Side-chain changes in a minibinder against ribonuclease VapC

The target was the bacterial ribonuclease VapC.

Target sequence: MVYLDTSAAVALFVPESASEQVAAWFAACAEQVVAADWILTEFASALSLKQRRGEIKAEDAQVLWSEFKAFCGTGLRLIPVTRVAFEEAARMVRDADSGLRAGDSLHLAVALEVGATRLVTTDATLAVNATRKGLQTVPL

Starting binder sequence: SETPSELVRRLIKTLIEAVEKNSPALIEEARKILEQVGKNSEKEKRWMKNLFQIFAAIVAKNQ

Folding the sequences together gives this model.
Amino acid sequence: MVYLDTSAAVALFVPESASEQVAAWFAACAEQVVAADWILTEFASALSLKQRRGEIKAEDAQVLWSEFKAFCGTGLRLIPVTRVAFEEAARMVRDADSGLRAGDSLHLAVALEVGATRLVTTDATLAVNATRKGLQTVPL
Amino acid sequence: SETPSELVRRLIKTLIEAVEKNSPALIEEARKILEQVGKNSEKEKRWMKNLFQIFAAIVAKNQ
Repeated sequence: MVYLDTSAAVALFVPESASEQVAAWFAACAEQVVAADWILTEFASALSLKQRRGEIKAEDAQVLWSEFKAFCGTGLRLIPVTRVAFEEAARMVRDADSGLRAGDSLHLAVALEVGATRLVTTDATLAVNATRKGLQTVPL
Repeated sequence: SETPSELVRRLIKTLIEAVEKNSPALIEEARKILEQVGKNSEKEKRWMKNLFQIFAAIVAKNQ
């Protein structure tokens, strides 16, 4: 079971430096891929930000959203963020040395809760914290 | 004749339908569309190839 964070999902659908590597990883991955429902909000936010910055047009954002929604319904399993996951995320983020931000701590909390053994991210801070918690990271 | 933009939209629509219907036949149709995208920019071609690869993998995994 592999946990997919929002940064990796953005790389799958929006051209970025890691896009080819993440797409190749996904195509070759035989494990079940899971993500928190939180990814819906963060992906929408990432598209909105890119549109505000003039990096994509409104029409492109709508198309990318449709692609992402189709992916979520068929390519991965979405996991609710439970009260326990919120509490664990808060505990992890309260460790000032972790460098975790609130959104990233929710990803890590859900990954641990569902028993994922691997986490895929383009975010170095999340990758380091995942390794400290005993998760393997996917090399990108 | 179909413009580069119209071809991209048809590819996307076909790929979304392929995963929603879990259809290898629609993935094959998408592959034929992808072969026609020679006039698009190199950035668009890479993006379309990645999108095809992702959605083809979903259908293959769900067989």

All structures and effects on binding were predicted by a computational model, not measured.

The first variant made the change Asn62Asp in the starting binder, which served as the baseline. Asn62, on the binder's third helix, formed a hydrogen bond to the backbone of target Thr74. The variant ranked lower and was set aside. The model could not place it reliably on the target, but one possible reason is that aspartate lacks the amide with which asparagine donates a hydrogen bond.

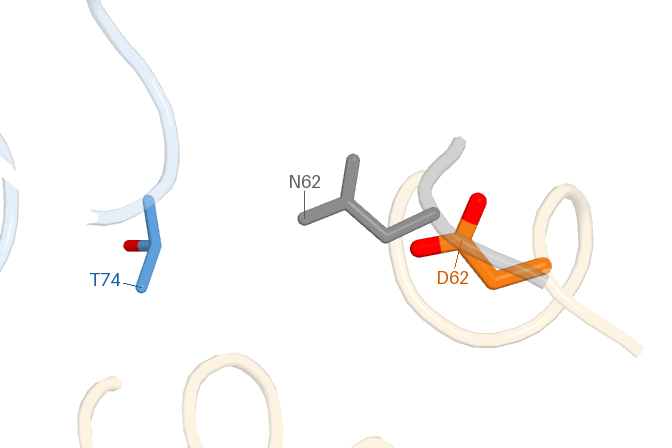
Asn62Asp near target Thr74, with the old side chain in gray, the new one in orange and the target in blue. The close-ups each come from a single predicted structure, whose polar contacts are dashed; some don't hold up in repeat predictions, and the text doesn't count them.

Gln53Leu replaced a third-helix glutamine that rested against target Ala27. This change was predicted to improve binding greatly, and it entered the baseline. Leucine touched target Ala23 as well as Ala27. Alanine side chains offer no hydrogen-bonding partners, so the patch probably suited a hydrocarbon better than a polar amide.

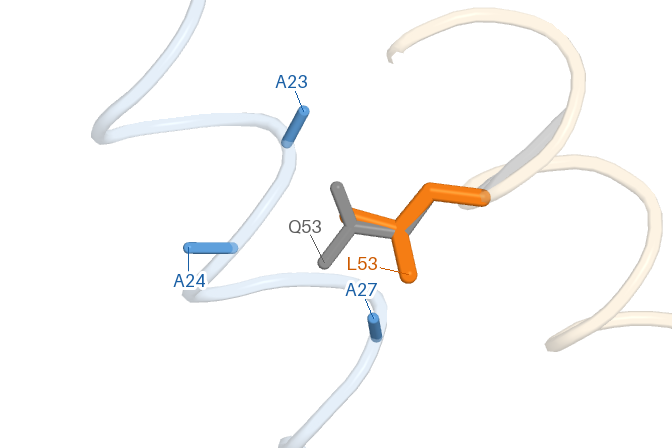
Gln53Leu beside target Ala23, Ala24 and Ala27.

On the first helix, Ile12Ser changed a residue that lay against target Val63 and Glu67. The variant ranked far higher and became the baseline. Serine formed a hydrogen bond to Glu67, and binder Trp47 gained contact with target Leu64. The likely benefit was that the charged glutamate now had a hydroxyl partner in place of a bulky nonpolar neighbor.

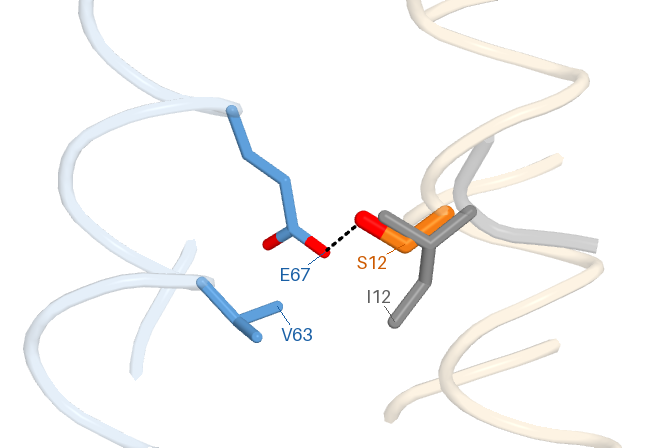
Ile12Ser with target Val63 and Glu67.

Ser5Lys/Val19Ala/Trp47Tyr/Ile54Val altered both of these helices. On the first, Ser5 had no steady partner and Val19 touched target Thr74. On the third, Trp47 hydrogen-bonded to the backbone of target Phe13 and met Pro15 and Leu64, while Ile54 sat among target Leu12, Ala23, Phe26 and Phe71. The combination was expected to enhance affinity, and all four changes were carried forward.

Lys5 grazed target Glu59 and Asp60, Ala19 still reached Thr74, and Val54 lost only Leu12. Tyr47 lay against target Pro15 and Glu67, hydrogen-bonding to the glutamate instead of Phe13. Elsewhere, binder Arg46 gained a hydrogen bond to the backbone of target Glu16, and binder Lys61 settled against target Phe26. Another hydroxyl for Glu67 may have helped, but no change was tested alone.

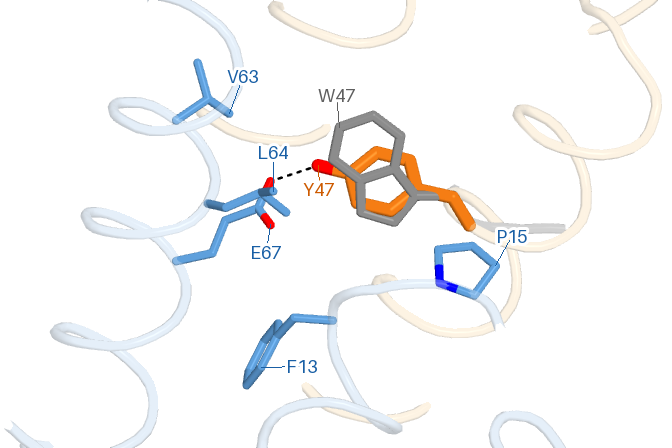
Trp47Tyr among target Phe13, Pro15, Val63, Leu64 and Glu67.

Val54Leu enlarged the valine that contacted target Ala23, Phe26 and Phe71. Predicted binding was essentially unchanged, so valine stayed. Leucine reached target Leu12 and Phe13 but left Ala23, while binder Phe55 lost Phe13 and binder Asn50 gained a hydrogen bond to target Glu20. The larger residue seemed to redistribute contacts without improving the overall fit.

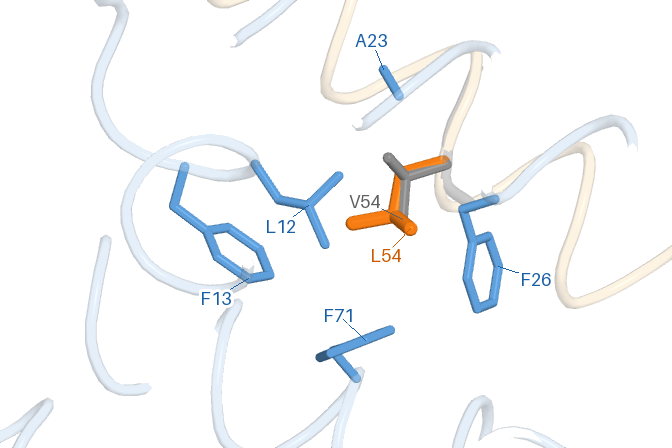
Val54Leu with target Leu12, Phe13, Ala23, Phe26 and Phe71.

Arg46Met removed a third-helix arginine that formed a salt bridge with target Glu20 and a hydrogen bond to the Glu16 backbone. The variant ranked about level with the baseline and was not adopted. Methionine gave up both polar interactions and leaned on target Pro15 and Glu20. Either this contact compensated, or the polar interactions had been worth little, as is common where water competes for them.

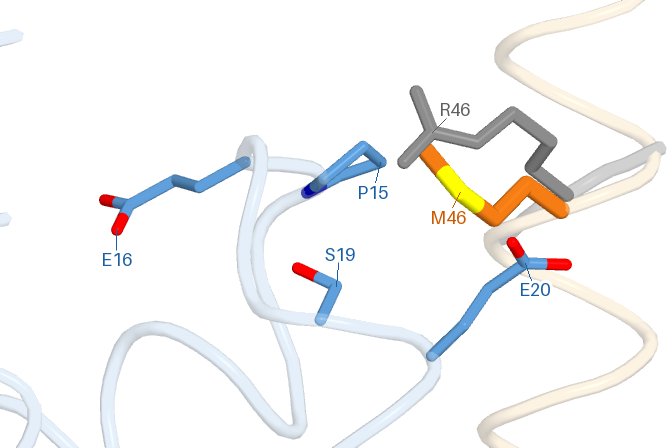
Arg46Met near target Pro15, Glu16, Ser19 and Glu20.

Arg46Lys exchanged the same arginine, the partner of target Glu16 and Glu20, for another positive residue. It was expected neither to help nor to hurt, and arginine was retained. Lysine only brushed Glu20, and binder Arg9 lost its salt bridge to target Glu59. Together, the two substitutions suggested that the interface depended little on the polar bonds of Arg46.

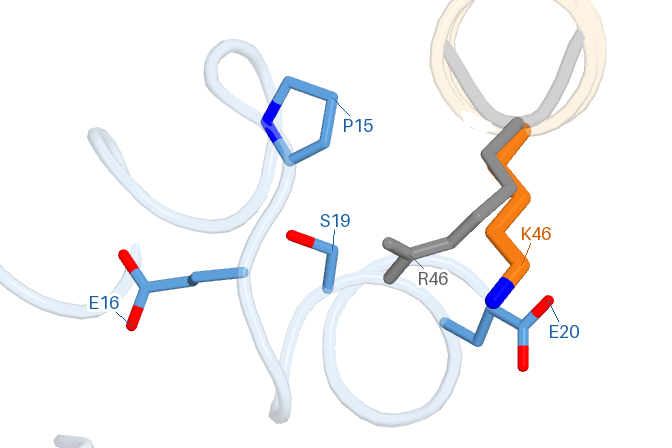
Arg46Lys near target Pro15, Glu16, Ser19 and Glu20.

Leu51Phe placed an aromatic ring on the third helix, where leucine met target Phe13 and Glu67. The change was predicted to impair binding and was dropped. Phenylalanine kept both partners, but binder Tyr47 lost its hold on Glu67, hydrogen bond included, and binder Arg46 lost its bond to the target backbone. The ring may have crowded the space around the glutamate.

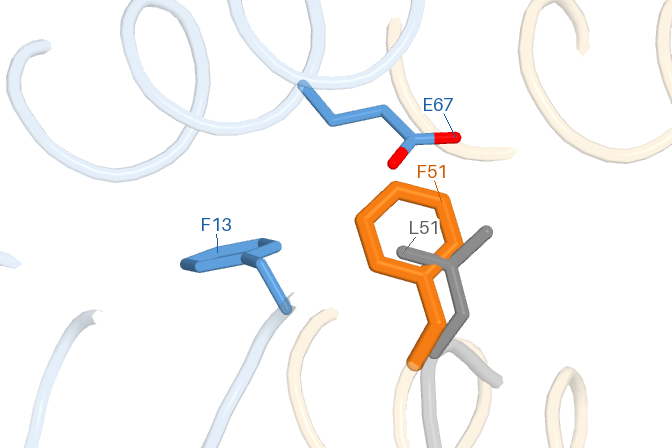
Leu51Phe against target Phe13 and Glu67.

Glu20Gln neutralized the binder's own Glu20, a first-helix residue in marginal contact with target Ala70 and Thr74. The ranking hardly moved, and the baseline stood. Glutamine only skimmed Thr74, so this position was probably too peripheral for its charge to matter.

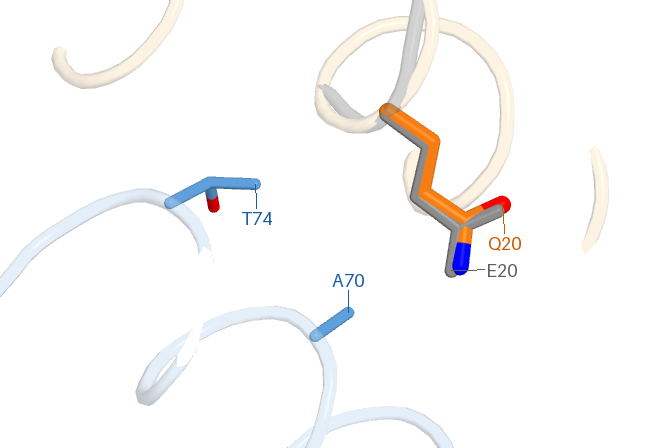
Binder change Glu20Gln near target Ala70 and Thr74.

Lys5Gln took a positive charge from the fringe of target Glu59 and Asp60. Expected affinity remained about the same, and lysine was kept. Glutamine made equally faint contact with the acidic pair, which argued against the lysine's charge as the source of the earlier four-change gain.

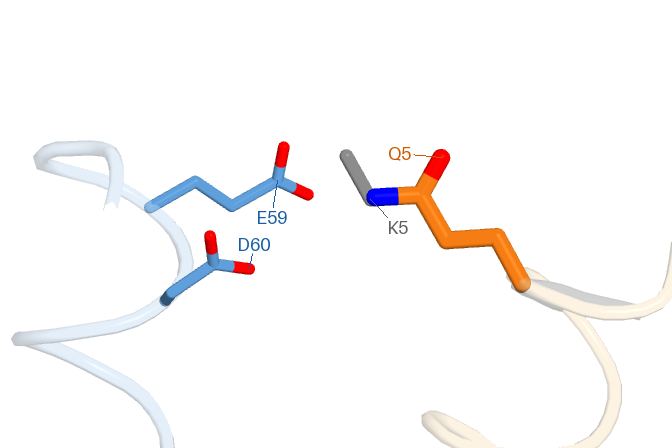
Lys5Gln with target Glu59 and Asp60.

Lys5Glu/Leu51Asp/Leu53Tyr/Ala57Leu reversed that charge and altered three third-helix residues. On the target, Leu51 had touched Phe13 and Glu67, Leu53 had covered Ala23 and Ala27, and Ala57 had met Phe26 and Ala27. The variant ranked far lower and was discarded. No reliable bound arrangement emerged. Aspartate between an aromatic ring and a like-charged glutamate was a plausible cause, although repulsion at position 5 or bulk at 53 and 57 could also have contributed.

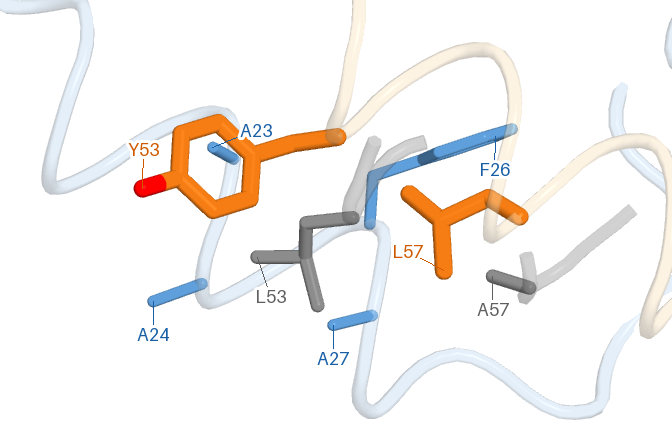
Ala57Leu and Leu53Tyr beside target Ala23, Ala24, Phe26 and Ala27.

Ile16Gln introduced an amide where the first helix lay across target Ser66, Glu67 and Ala70. It had no clear effect on predicted binding, and isoleucine remained. Glutamine preserved those contacts and added a hydrogen bond to Ser66, which perhaps only repaid the cost of taking the amide out of water.

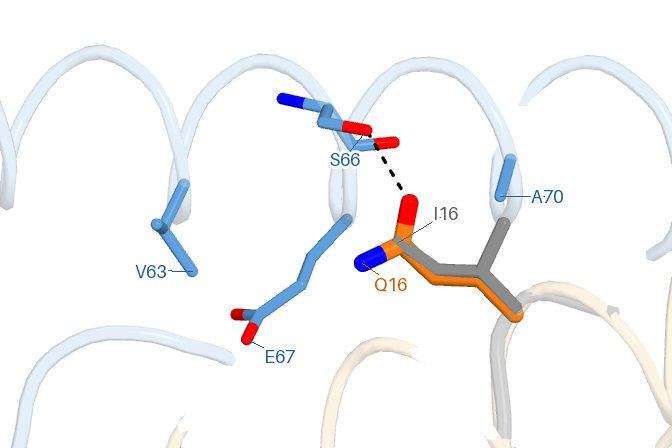
Ile16Gln with target Val63, Ser66, Glu67 and Ala70.

Ser12Lys/Glu20Gln/Phe55Asn/Ile58Gln changed the serine bonded to target Glu67, the binder's peripheral glutamate and two nonpolar third-helix residues. Phe55 had contacted target Phe13, Glu67 and Ala70, and Ile58 had nestled among target Phe26, Phe71, Thr74 and Gly75. This set was expected to reduce affinity sharply and was rejected. Its placement was too uncertain to yield contacts. Since Glu20Gln alone had been neutral, the likelier causes were the loss of nonpolar cover for the target's phenylalanines, the loss of the serine, or both.

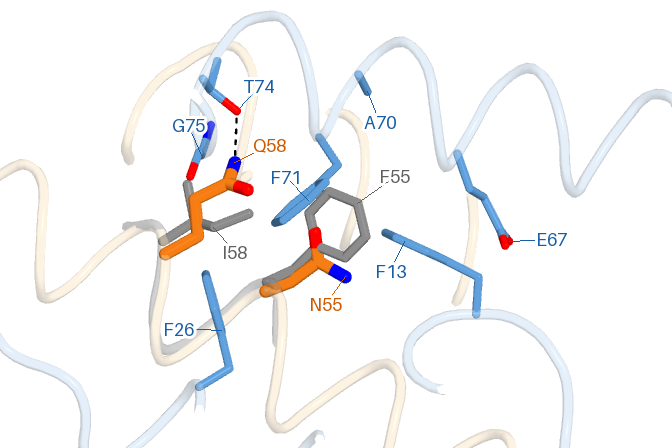
Ile58Gln and Phe55Asn among target Phe13, Phe26, Glu67, Ala70, Phe71, Thr74 and Gly75.

Tyr47His/Leu51Ala/Leu53Ala/Ala56Ser was confined to the third helix. Tyr47 had engaged target Pro15 and Glu67, Leu51 target Phe13 and Glu67, and Leu53 the alanine patch, whereas Ala56 had no regular partner. The variant ranked on a par with the baseline, which was left as it was.

Histidine kept the tyrosine's contacts, including the hydrogen bond to Glu67, and added target Leu64. The new alanines scarcely reached the target, and Ser56 made no lasting contact. Gains elsewhere, such as a hydrogen bond from binder Asn50 to target Glu20, may have offset the losses. Even so, the contacts did not fully explain why Leu53, so valuable earlier, could be spared here.

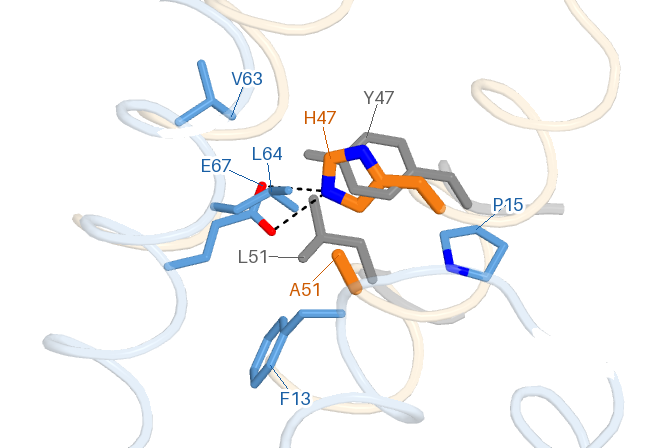
Tyr47His and Leu51Ala with target Phe13, Pro15, Val63, Leu64 and Glu67.

Asn50Tyr/Val54Ile/Lys61Trp/Asn62Thr extended to the end of the same helix. Asn50 had touched target Glu20 and Ala23, and Val54 target Ala23, Phe26 and Phe71. Lys61 had hydrogen-bonded to the target backbone at Phe26 and Cys29, as had Asn62 at Thr74. Together the changes were expected to hurt, and none was kept.

Tyr50 added target Ala18, and Ile54 traded Ala23 for target Leu12 and Phe13. Trp61 merely rested on Phe26, Thr62 had no steady contact, and binder Arg46 lost its polar bonds. The missing backbone hydrogen bonds at 61 and 62 offered an explanation consistent with Asn62Asp, though their effect was not isolated.

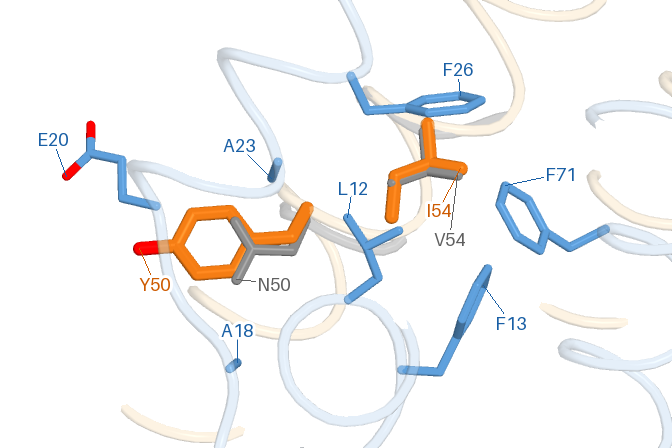
Val54Ile and Asn50Tyr among target Leu12, Phe13, Ala18, Glu20, Ala23, Phe26 and Phe71.

Phe55Trp enlarged the ring that lay against target Phe13, Glu67 and Ala70. The variant ranked lower, so phenylalanine stayed. Tryptophan exchanged Glu67 for target Phe71, binder Ile16 lost target Ser66, and binder Arg46 lost its hydrogen bond and salt bridge. Losses on both helices suggested that the larger ring shifted how the binder sat.

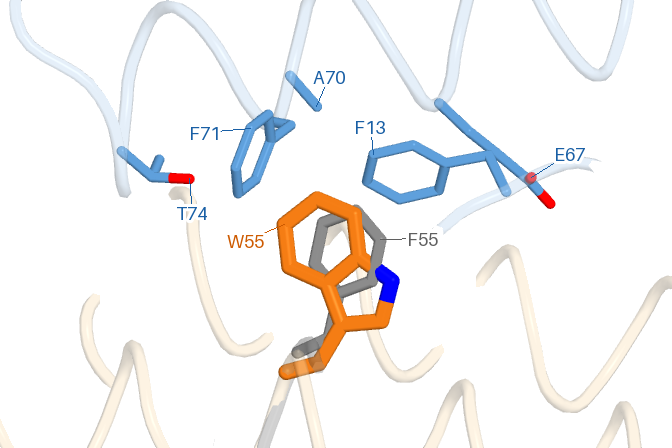
Phe55Trp with target Phe13, Glu67, Ala70, Phe71 and Thr74.

Ala19Ser added a hydroxyl to the first-helix residue touching target Thr74. Binding was predicted to stay much the same, and the change was not taken up. Serine kept the contact but made no hydrogen bond to the target, apparently offering nothing beyond what alanine supplied.

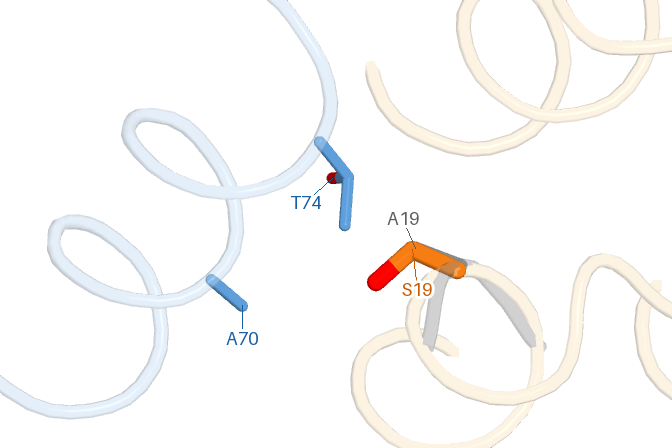
Ala19Ser near target Ala70 and Thr74.

Lys43Arg changed a third-helix lysine that just reached target Pro15. It ranked about even with the baseline, and lysine remained. Arginine lay against Pro15 and hydrogen-bonded to its backbone. The added contacts may have counted for little because fixing a long, flexible side chain carries its own cost.

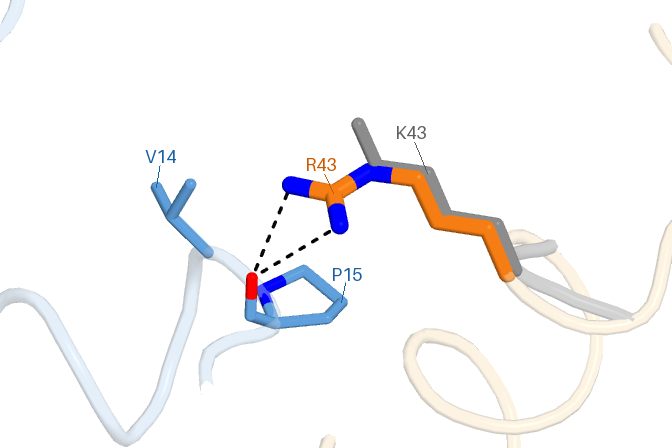
Lys43Arg beside target Val14 and Pro15.

The best design overall was therefore Ser5Lys/Ile12Ser/Val19Ala/Trp47Tyr/Gln53Leu/Ile54Val. It ranked far higher than the starting binder, and its interface was predicted with confidence.

Final binder sequence: SETPKELVRRLSKTLIEAAEKNSPALIEEARKILEQVGKNSEKEKRYMKNLFLVFAAIVAKNQ

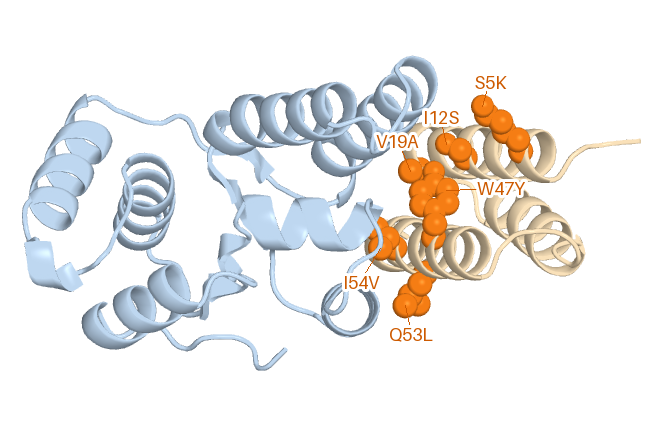
The final complex, with the target in pale blue, the binder in pale orange and the side chains that differ from the start as orange spheres.

The predictions favored a binder whose third helix laid nonpolar side chains over target Phe13, Phe26, Phe71, Ala23 and Ala27. Binder Leu51, Leu53, Val54, Phe55, Ala57 and Ile58 formed this face. Leucine was much preferred to glutamine at 53, and valine or leucine served at 54, although alanines at 51 and 53 were tolerated in one combination. Target Glu67 was best met by hydrogen-bonding partners: a small serine at binder position 12 and tyrosine, or possibly histidine, at 47. At the end of the third helix, the predictions favored keeping the donors Lys61 and Asn62 against the target backbone.

Binder positions 5, 16, 19, 20, 43 and 46 accepted the single substitutions tried on the best design, without predicted gain. The changes to avoid were larger aromatic residues at 51 and 55 and aspartate at 62. On the weaker evidence of combined changes, the predictions also disfavored a negative charge at 51, lysine at 12, polar residues at 55 and 58, and replacing Lys61 and Asn62 together.